The target, a HEPN domain-containing protein from Clostridia (possibly one domain of it): MKISLAEKDVYARWISSAEDMLKMAENDRKEGFYVWSYYKSRRAAEYALKGLLRGMGILGFNEPYLLQLITRVGQEGIEFSEEVKECAKNLDKNYIIPEDGKHFESKDDQFIDAETAEQAVSWAGEIVGFIKEACC

The starting design, an 88-residue minibinder: QKSEFTELLLEQVVDLFKLFAIFAKRKGDDVSPLADVLDSIEDAAETMDPESFKDFLIKQFEKVVYAFSEVDPKLIDYFAKEFRRILQ

The predicted pose of the binder on its target:
């Protein structure tokens, strides 16, 4: 199913940012910056989902988790595959950026290894790819 | 356009500073100066034009680097590289 977007230029800017972020996530992984690679992978997926919502003219969402954003998109009649939903769930598992600017803590002793960073790039790629195919 | 561009810039800078604070705190550093910097950035984003906001962010970056001069040099180098990329 193809999605027709009212704000195509807004979508294009966000999806471009998502793609750039994913490329940088792969570069960080290759350089051994696994936590940063994971962060950028998750952010890439987030930007793609936010770009889709904004491309549809939807504002006023502030969900911090990818699966919540997917659910919000689903309220507009766009259903993601179970595979893509699982990618989002996996990426949300290691969400380390605090919502409260006064807390600088993530889950204690959370470590991102090379395998986890590689998986994160792949999971984000699945989400970004799905969105791009749906909006093509 | 202008507000959307500022939104992306703000989000990435705030995230960069928050991640830096997380790593600095794990090293035992006092990260309260970063909380003050983050509050200032949010205020500036609401009141400054984009050019002034970029100049303000550069000043905040310099304050953070100065305040955390004893943090892992690899982390500082990464932080600086990412900050420059985001401002491009």
């Amino acid at each position: 199913m193809k999605i027709s977007l009212a704000e195509k230029d807004v979508y294009a800017r966000w999806i471009s940012s998502a793609e750039d972020m994913l490329k940088m996530a792969e570069n960080d992984r290759k350089e051994g910056f696994y936590v940063w690679s994971y962060y950028k992978s998750r952010r890439a997926a987030e930007y793609a989902l936010k770009g889709l919502l904004r491309g549809m003219g939807i504002l006023g969402f502030n969900e911090p988790y990818l699966l919540q954003l997917i659910t919000r998109v689903g309220q507009e009649g766009i259903e993601f595959s179970e595979e893509v939903k699982e990618c989002a769930k996996n990426l949300d598992k290691n969400y380390i950026i605090p919502e409260d600017g006064k807390h600088f803590e993530s889950k204690d002793d959370q470590f991102i290894d090379a395998e986890t960073a590689e998986q994160a790039v792949s999971w984000a790629g699945e989400i970004v790819g799905f969105i791009k195919e749906a909006c093509c | 356009q202008k507000s959307e561009f500022t939104e992306l810039l703000l989000e990435q800078v705030v995230d960069l500073f928050k991640l830096f604070a997380i790593f600095a705190k794990r090293k035992g550093d006092d990260v309260s100066p970063l909380a003050d910097v983050l509050d200032s950035i949010e205020d500036a984003a609401e009141t400054m034009d984009p050019e002034s906001f970029k100049d303000f962010l550069i000043k905040q970056f310099e304050k953070v680097v100065y305040a955390f001069s004893e943090v892992d040099p690899k982390l500082i180098d990464y932080f600086a590289k990412e900050f420059r990329r985001i401002l491009q």

The binder's first helix lay across a helical face of the target, running from Arg13 and Trp14 past Tyr47, Arg43 and Tyr39 to a loop bearing Phe104. Its second helix also met that loop, while its fourth covered the target's Phe33 and Trp36 and the charged Asp28, Glu31 and Lys40. All structures and binding effects described here were computed, and however plausible, none was measured. Each round mutated the best binder so far, called the reference.

The first round combined Glu11Asp + Tyr78His. The binder's Glu11 formed salt bridges with the target's Arg43 and Lys50, close to the like-charged Glu46. Tyr78 hydrogen-bonded to the target's Asp28 and Lys40 and rested on Phe33 and Trp36. Predicted binding was essentially unchanged, so the reference stayed. Asp11 only grazed the target, and His78 kept the aromatic packing without the hydrogen bonds. The lost contacts did not explain the even result.

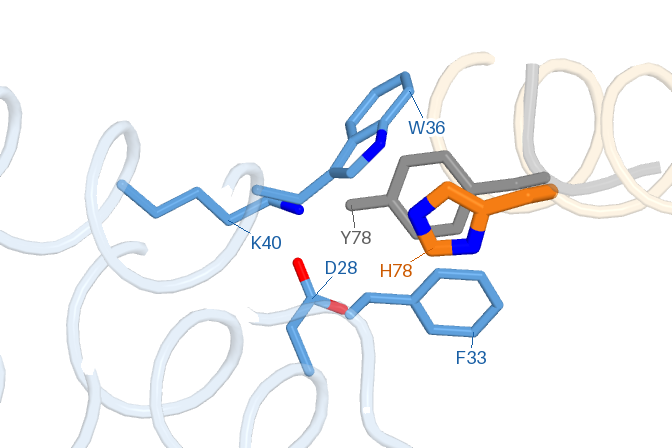
Tyr78His beside the target's Asp28, Phe33, Trp36 and Lys40, with the old side chain gray, the new one orange and target residues blue. Here and below, any dashes link polar atoms that lie close in one sampled model; the text goes by what most predictions agree on, which may be fewer bonds.

Next came Glu11Trp + Lys74Asn, replacing the same salt-bridging glutamate and a lysine that lay against the target's Phe33. The modelled interaction got weaker, and the binder could not be placed reliably. A bulky, neutral ring may have suited the charged patch poorly, but either mutation could have been responsible.

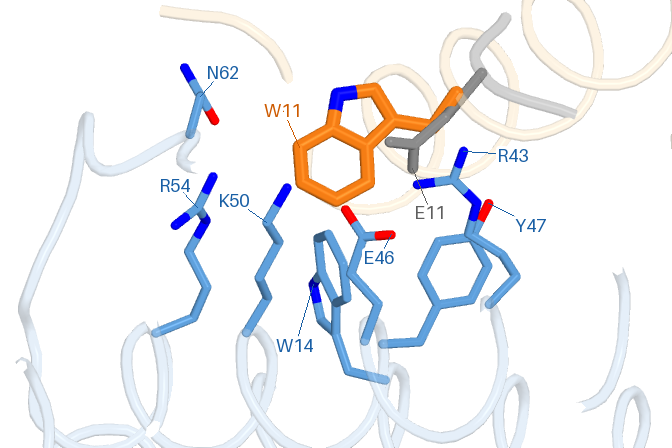
Glu11Trp among the target's Trp14, Arg43, Glu46, Tyr47 and Lys50.

In Leu16Glu + Arg26His, the binder's leucine had touched the target's Trp36, and its arginine had hydrogen-bonded to Ser106. The prediction stayed level, and the pair was not kept. Glu16 formed a salt bridge with the target's Arg43 and His26 leaned on Phe104, while the binder's Glu4 lost its salt bridge to Arg13. Gains and losses may have cancelled.

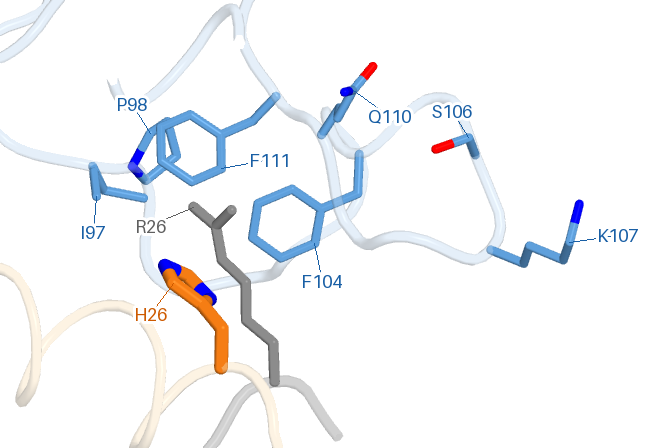
Arg26His near the target's Phe104, Ser106 and Gln110.

Round four tested Asp15Phe alone. The aspartate had hydrogen-bonded to the target's Tyr39 and paired with Arg43. The mutation was predicted to diminish binding and left the binder's position uncertain. In this version of the binder, the ring apparently could not make up for those polar contacts.

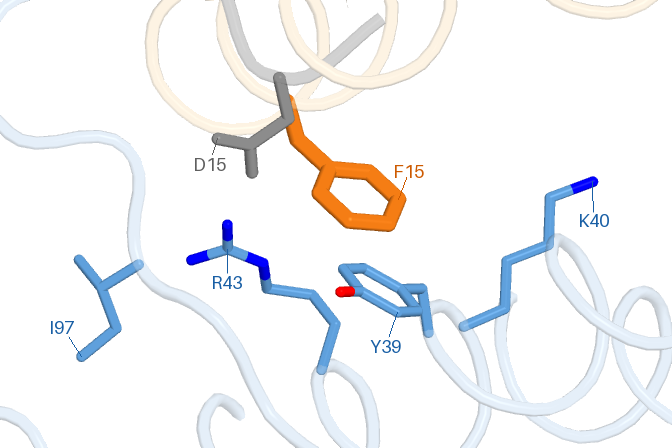
Asp15Phe facing the target's Tyr39, Lys40 and Arg43.

Gln1Trp + Ile22Met + Leu75Ser followed. Gln1 had hydrogen-bonded to the target's Arg13, Ile22 had packed against Phe104, and Leu75 had just brushed Trp36. This design came out behind in the prediction. With no trustworthy arrangement to inspect, the cause could not be assigned to any one mutation.

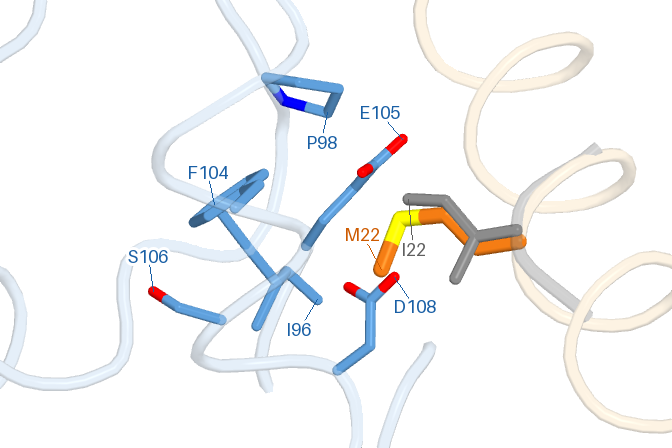
Ile22Met near the target's Ile96, Pro98 and Phe104.

Ile22Trp + Leu34Arg changed two binder residues that both rested on the target's Phe104. The modelled interaction weakened, with no dependable placement of the binder. A much larger ring and a new charge may have disrupted the greasy surface that received this phenylalanine.

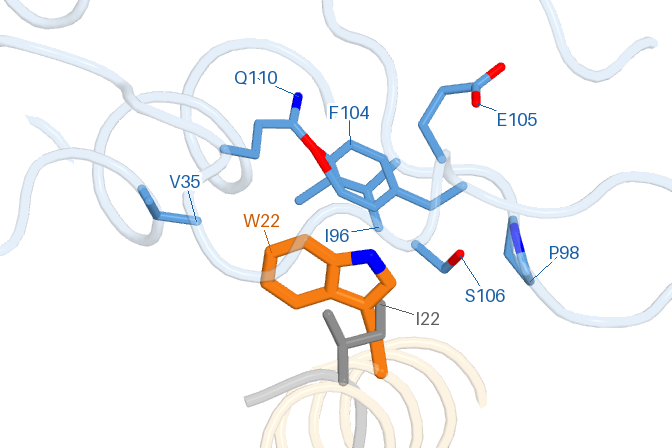
Ile22Trp beside the target's Val35, Ile96 and Phe104.

The seventh round, Glu11Trp + Arg26Glu, replaced the binder residues that paired with the target's Arg43 and Lys50 and hydrogen-bonded to Ser106. Predicted binding fell, and the geometry was again unresolved. A second setback involving Trp11 cast suspicion on it, though it had not been tested alone.

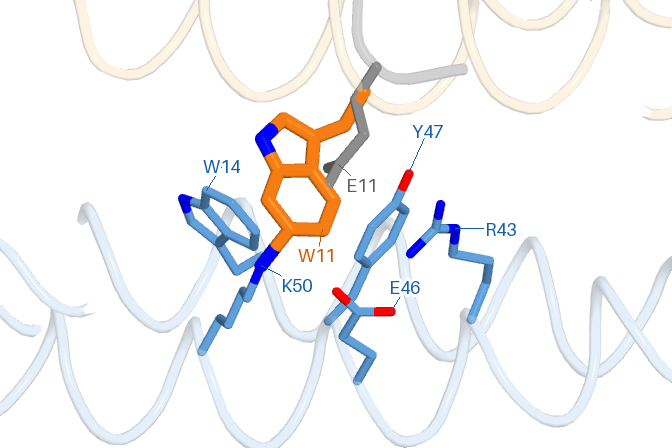
Glu11Trp near the target's Arg43, Tyr47 and Lys50.

Glu11Trp + Phe20Tyr + Glu82Gly altered the same glutamate, a phenylalanine at the edge of the target's Trp36, and a glutamate that paired with the target's Lys40 near Asp28. The design came out far behind in the prediction, without a reliable binding mode. Removing acidic partners from two helices could have been costly, and glycine also tends to loosen a helix.

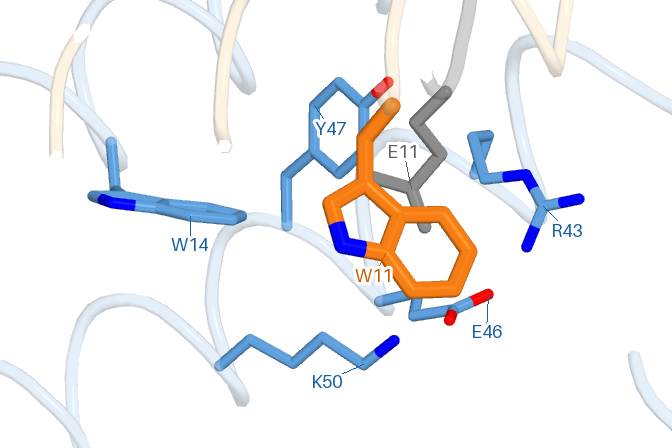
Glu11Trp with the target's Trp14, Arg43, Glu46 and Lys50.

Glu11Lys + Glu82Met again replaced the binder's partners for the target's Arg43, Lys50 and Lys40. The modelled interaction got much weaker, and no convincing complex emerged. Since position 82 now kept a helix-friendly residue, the loss of both acids was a plausible cause common to this round and the previous one.

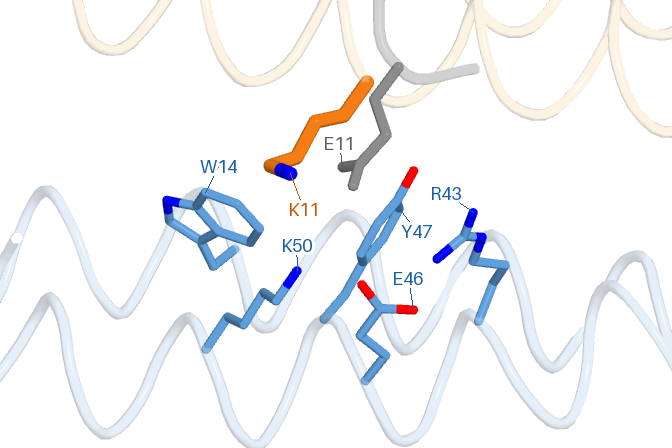
Glu11Lys facing the target's Arg43, Glu46 and Lys50.

Round ten introduced Ile22Pro + Leu38Phe, where both original side chains touched the target's Phe104. The pair was predicted to diminish binding sharply, and the binder's placement was unclear. Proline probably distorted the first helix, and phenylalanine may have added crowding. The starting design remained the reference.

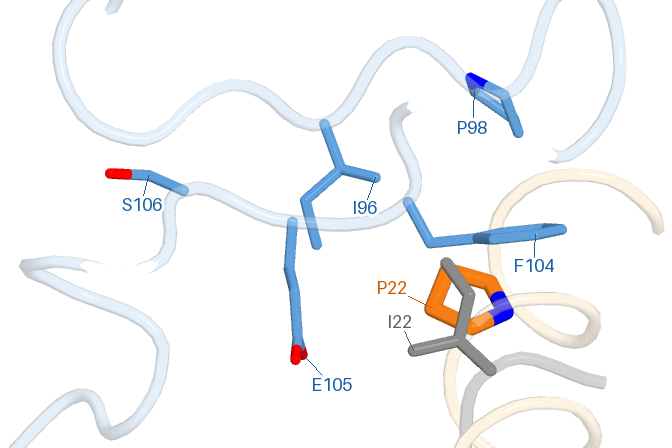
Ile22Pro near the target's Ile96, Pro98 and Phe104.

Phe5Lys + Leu75Gln changed a binder residue with no lasting target contact and one that only skimmed the target's Trp36. The design came out ahead in the prediction and became the reference. Gln75 hydrogen-bonded to Trp36, while Lys5 still made no consistent contact. Elsewhere the binder's Arg26 reached the target's Phe111, and its Ala35 and Leu38 left Phe104. An amide can accept a hydrogen bond from tryptophan's ring NH, which offered a likely explanation, although neither mutation was tested separately.

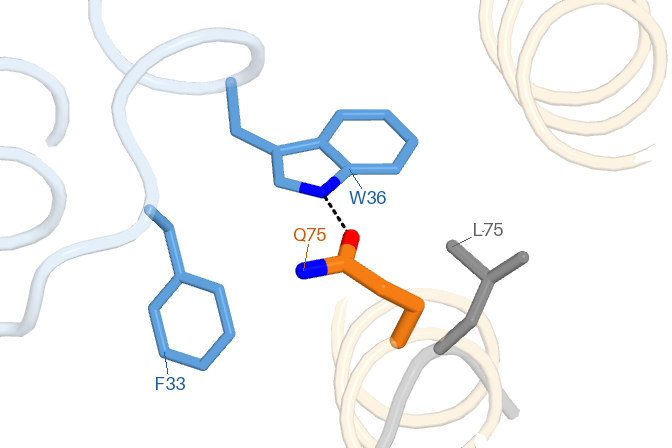
Leu75Gln beside the target's Phe33 and Trp36.

Glu4Asp + Gln12Lys + Arg26Asn was built on this new reference. Glu4 bonded to the target's Arg13 and Trp14, and Gln12 lightly touched Met21, Tyr39 and Tyr47. Arg26 now paired with the target's Asp108 and lay on Phe111. Predicted binding dropped steeply. Asp4 kept the Arg13 salt bridge but lost the Trp14 hydrogen bond, Lys12 met Ser17 and Tyr47, and Asn26 scarcely reached the loop. The binder's Lys5 also moved close to the like-charged Arg13. These shifts may have added up, but none stood out as the cause.

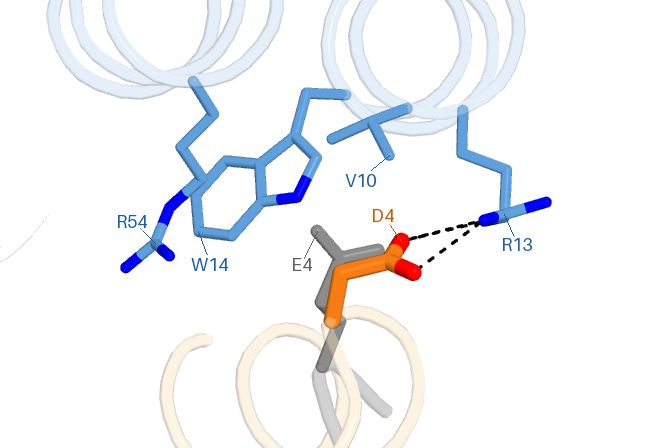
Glu4Asp among the target's Val10, Arg13, Trp14 and Arg54.

Round thirteen tried Tyr78His alone, replacing the ring that bonded to the target's Asp28 and Lys40 and covered Phe33 and Trp36. It was predicted to boost binding and was carried forward. This time His78 kept both the hydrogen bonds and the aromatic packing. Farther away, the binder's Glu4 and Glu11 lost their salt bridges to the target's Arg13 and Arg43, while Glu4, Lys5 and Leu8 gained packing. The smaller ring may have let the binder settle differently. Its even result in round one had come with Glu11Asp and without Lys5 or Gln75, so context probably mattered.

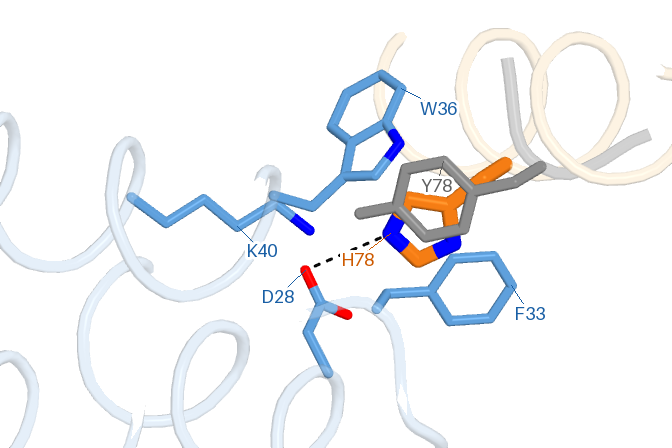
Tyr78His with the target's Asp28, Phe33, Trp36 and Lys40.

Glu7Gln + Leu8Ile + Glu11Arg reworked the first helix. Glu7 was in faint contact with the target's Arg54, and Leu8 nestled against Arg13, Trp14, Ser17 and Tyr47. Glu11 paired with the target's Lys50 and touched Trp14 and Tyr47. The modelled interaction held about steady, and the reference stood. Gln7 and Ile8 had no stable contacts, while Arg11 formed salt bridges with the target's Glu46 and Glu99 despite nearby Arg43 and Lys50. This mixed patch could apparently accommodate either charge, so the earlier setback with Lys11 was unlikely to reflect repulsion alone.

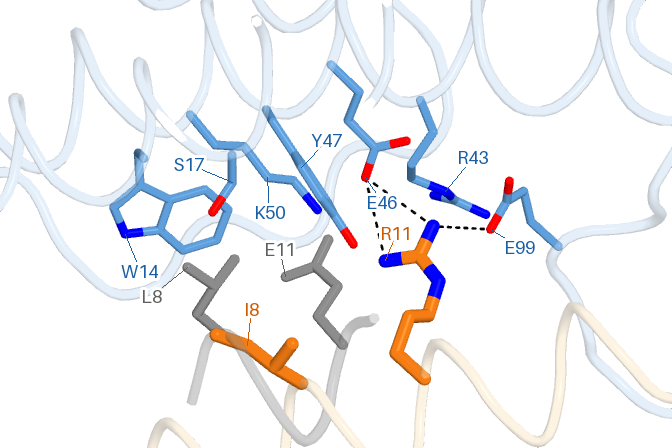
Glu11Arg and Leu8Ile near the target's Trp14, Arg43, Glu46, Tyr47 and Glu99.

Arg26Asn was then tested by itself. In this reference, the arginine lay on the target's Gln110 and hydrogen-bonded to its backbone. Predicted binding barely moved, and the mutation was not kept. Asn26 made no persistent contact, suggesting that the arginine contributed little and that its replacement alone had not caused the drop in round twelve.

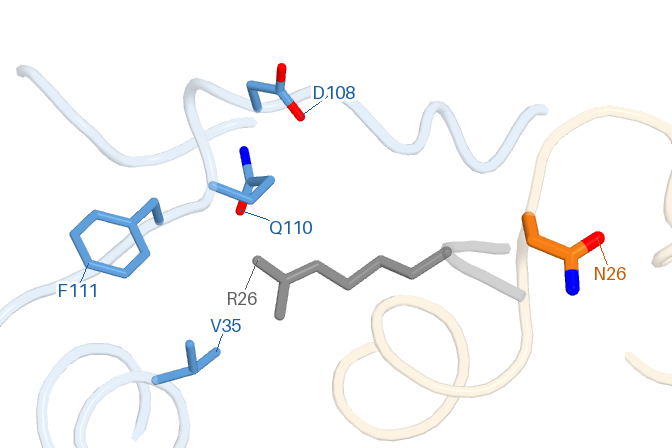
Arg26Asn near the target's Asp108, Gln110 and Phe111.

Round sixteen combined Glu11Asp + Asp15Phe + Glu82Asp. Glu11 paired with the target's Lys50, Asp15 paired with Arg43 and hydrogen-bonded to Tyr47, and Glu82 paired with Lys40. The modelled interaction got stronger, making this the reference. Asp11 now bonded to the target's Arg43 and Tyr47, and Phe15 packed among Met21, Tyr39, Lys40, Arg43 and Phe104. Asp82 kept the Lys40 salt bridge and touched Met24. Asp15Phe alone had diminished predicted binding, so Asp11 may have freed position 15 for a ring by taking over its polar duties. Asp82 and the previously retained mutations could also have contributed.

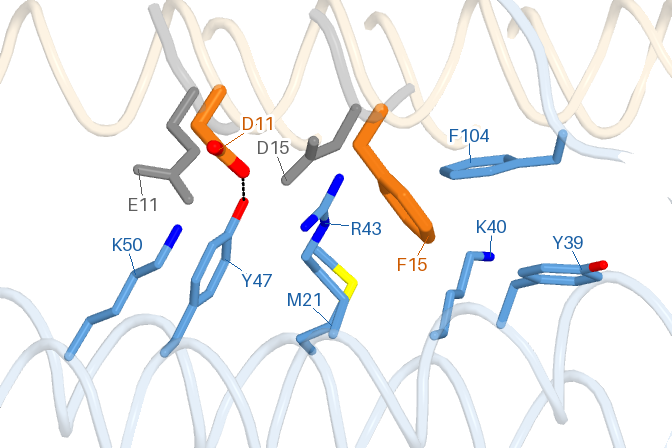
Glu11Asp and Asp15Phe among the target's Met21, Tyr39, Arg43, Tyr47 and Phe104.

The best design overall carried Phe5Lys + Glu11Asp + Asp15Phe + Leu75Gln + Tyr78His + Glu82Asp. It came out far ahead of the start in the prediction, with a confidently modelled interface.

Its sequence: QKSEKTELLLDQVVFLFKLFAIFAKRKGDDVSPLADVLDSIEDAAETMDPESFKDFLIKQFEKVVYAFSEVDPKQIDHFAKDFRRILQ

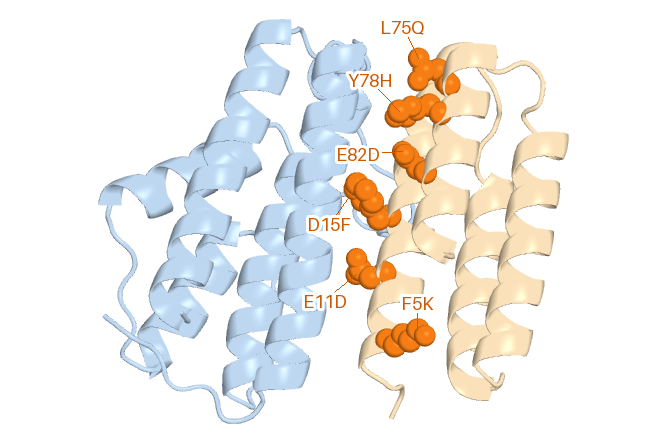
The whole final complex, with the target pale blue, the binder pale orange and side chains that differ from the start as orange spheres.

The predictions favored a nonpolar stripe along the binder's first helix, with Leu8 against the target's Trp14 and Tyr47, and Phe15, Leu19, Ile22 and Phe23 covering Tyr39, Trp36 and Phe104. The ring at 15 was favored only in a design where a short acid at 11 served the target's Arg43. On the fourth helix, they favored a hydrogen-bonding amide at 75 beside the target's Trp36, a compact polar ring at 78 reaching Asp28, Phe33 and Trp36, and an acid at 82 for Lys40. Position 26 appeared tolerant. The predictions argued against tryptophan at 11, removing the acids at 11 and 82 together, and disturbing Ile22 and its neighbors around the target's Phe104, though all of these warnings came from combined mutations.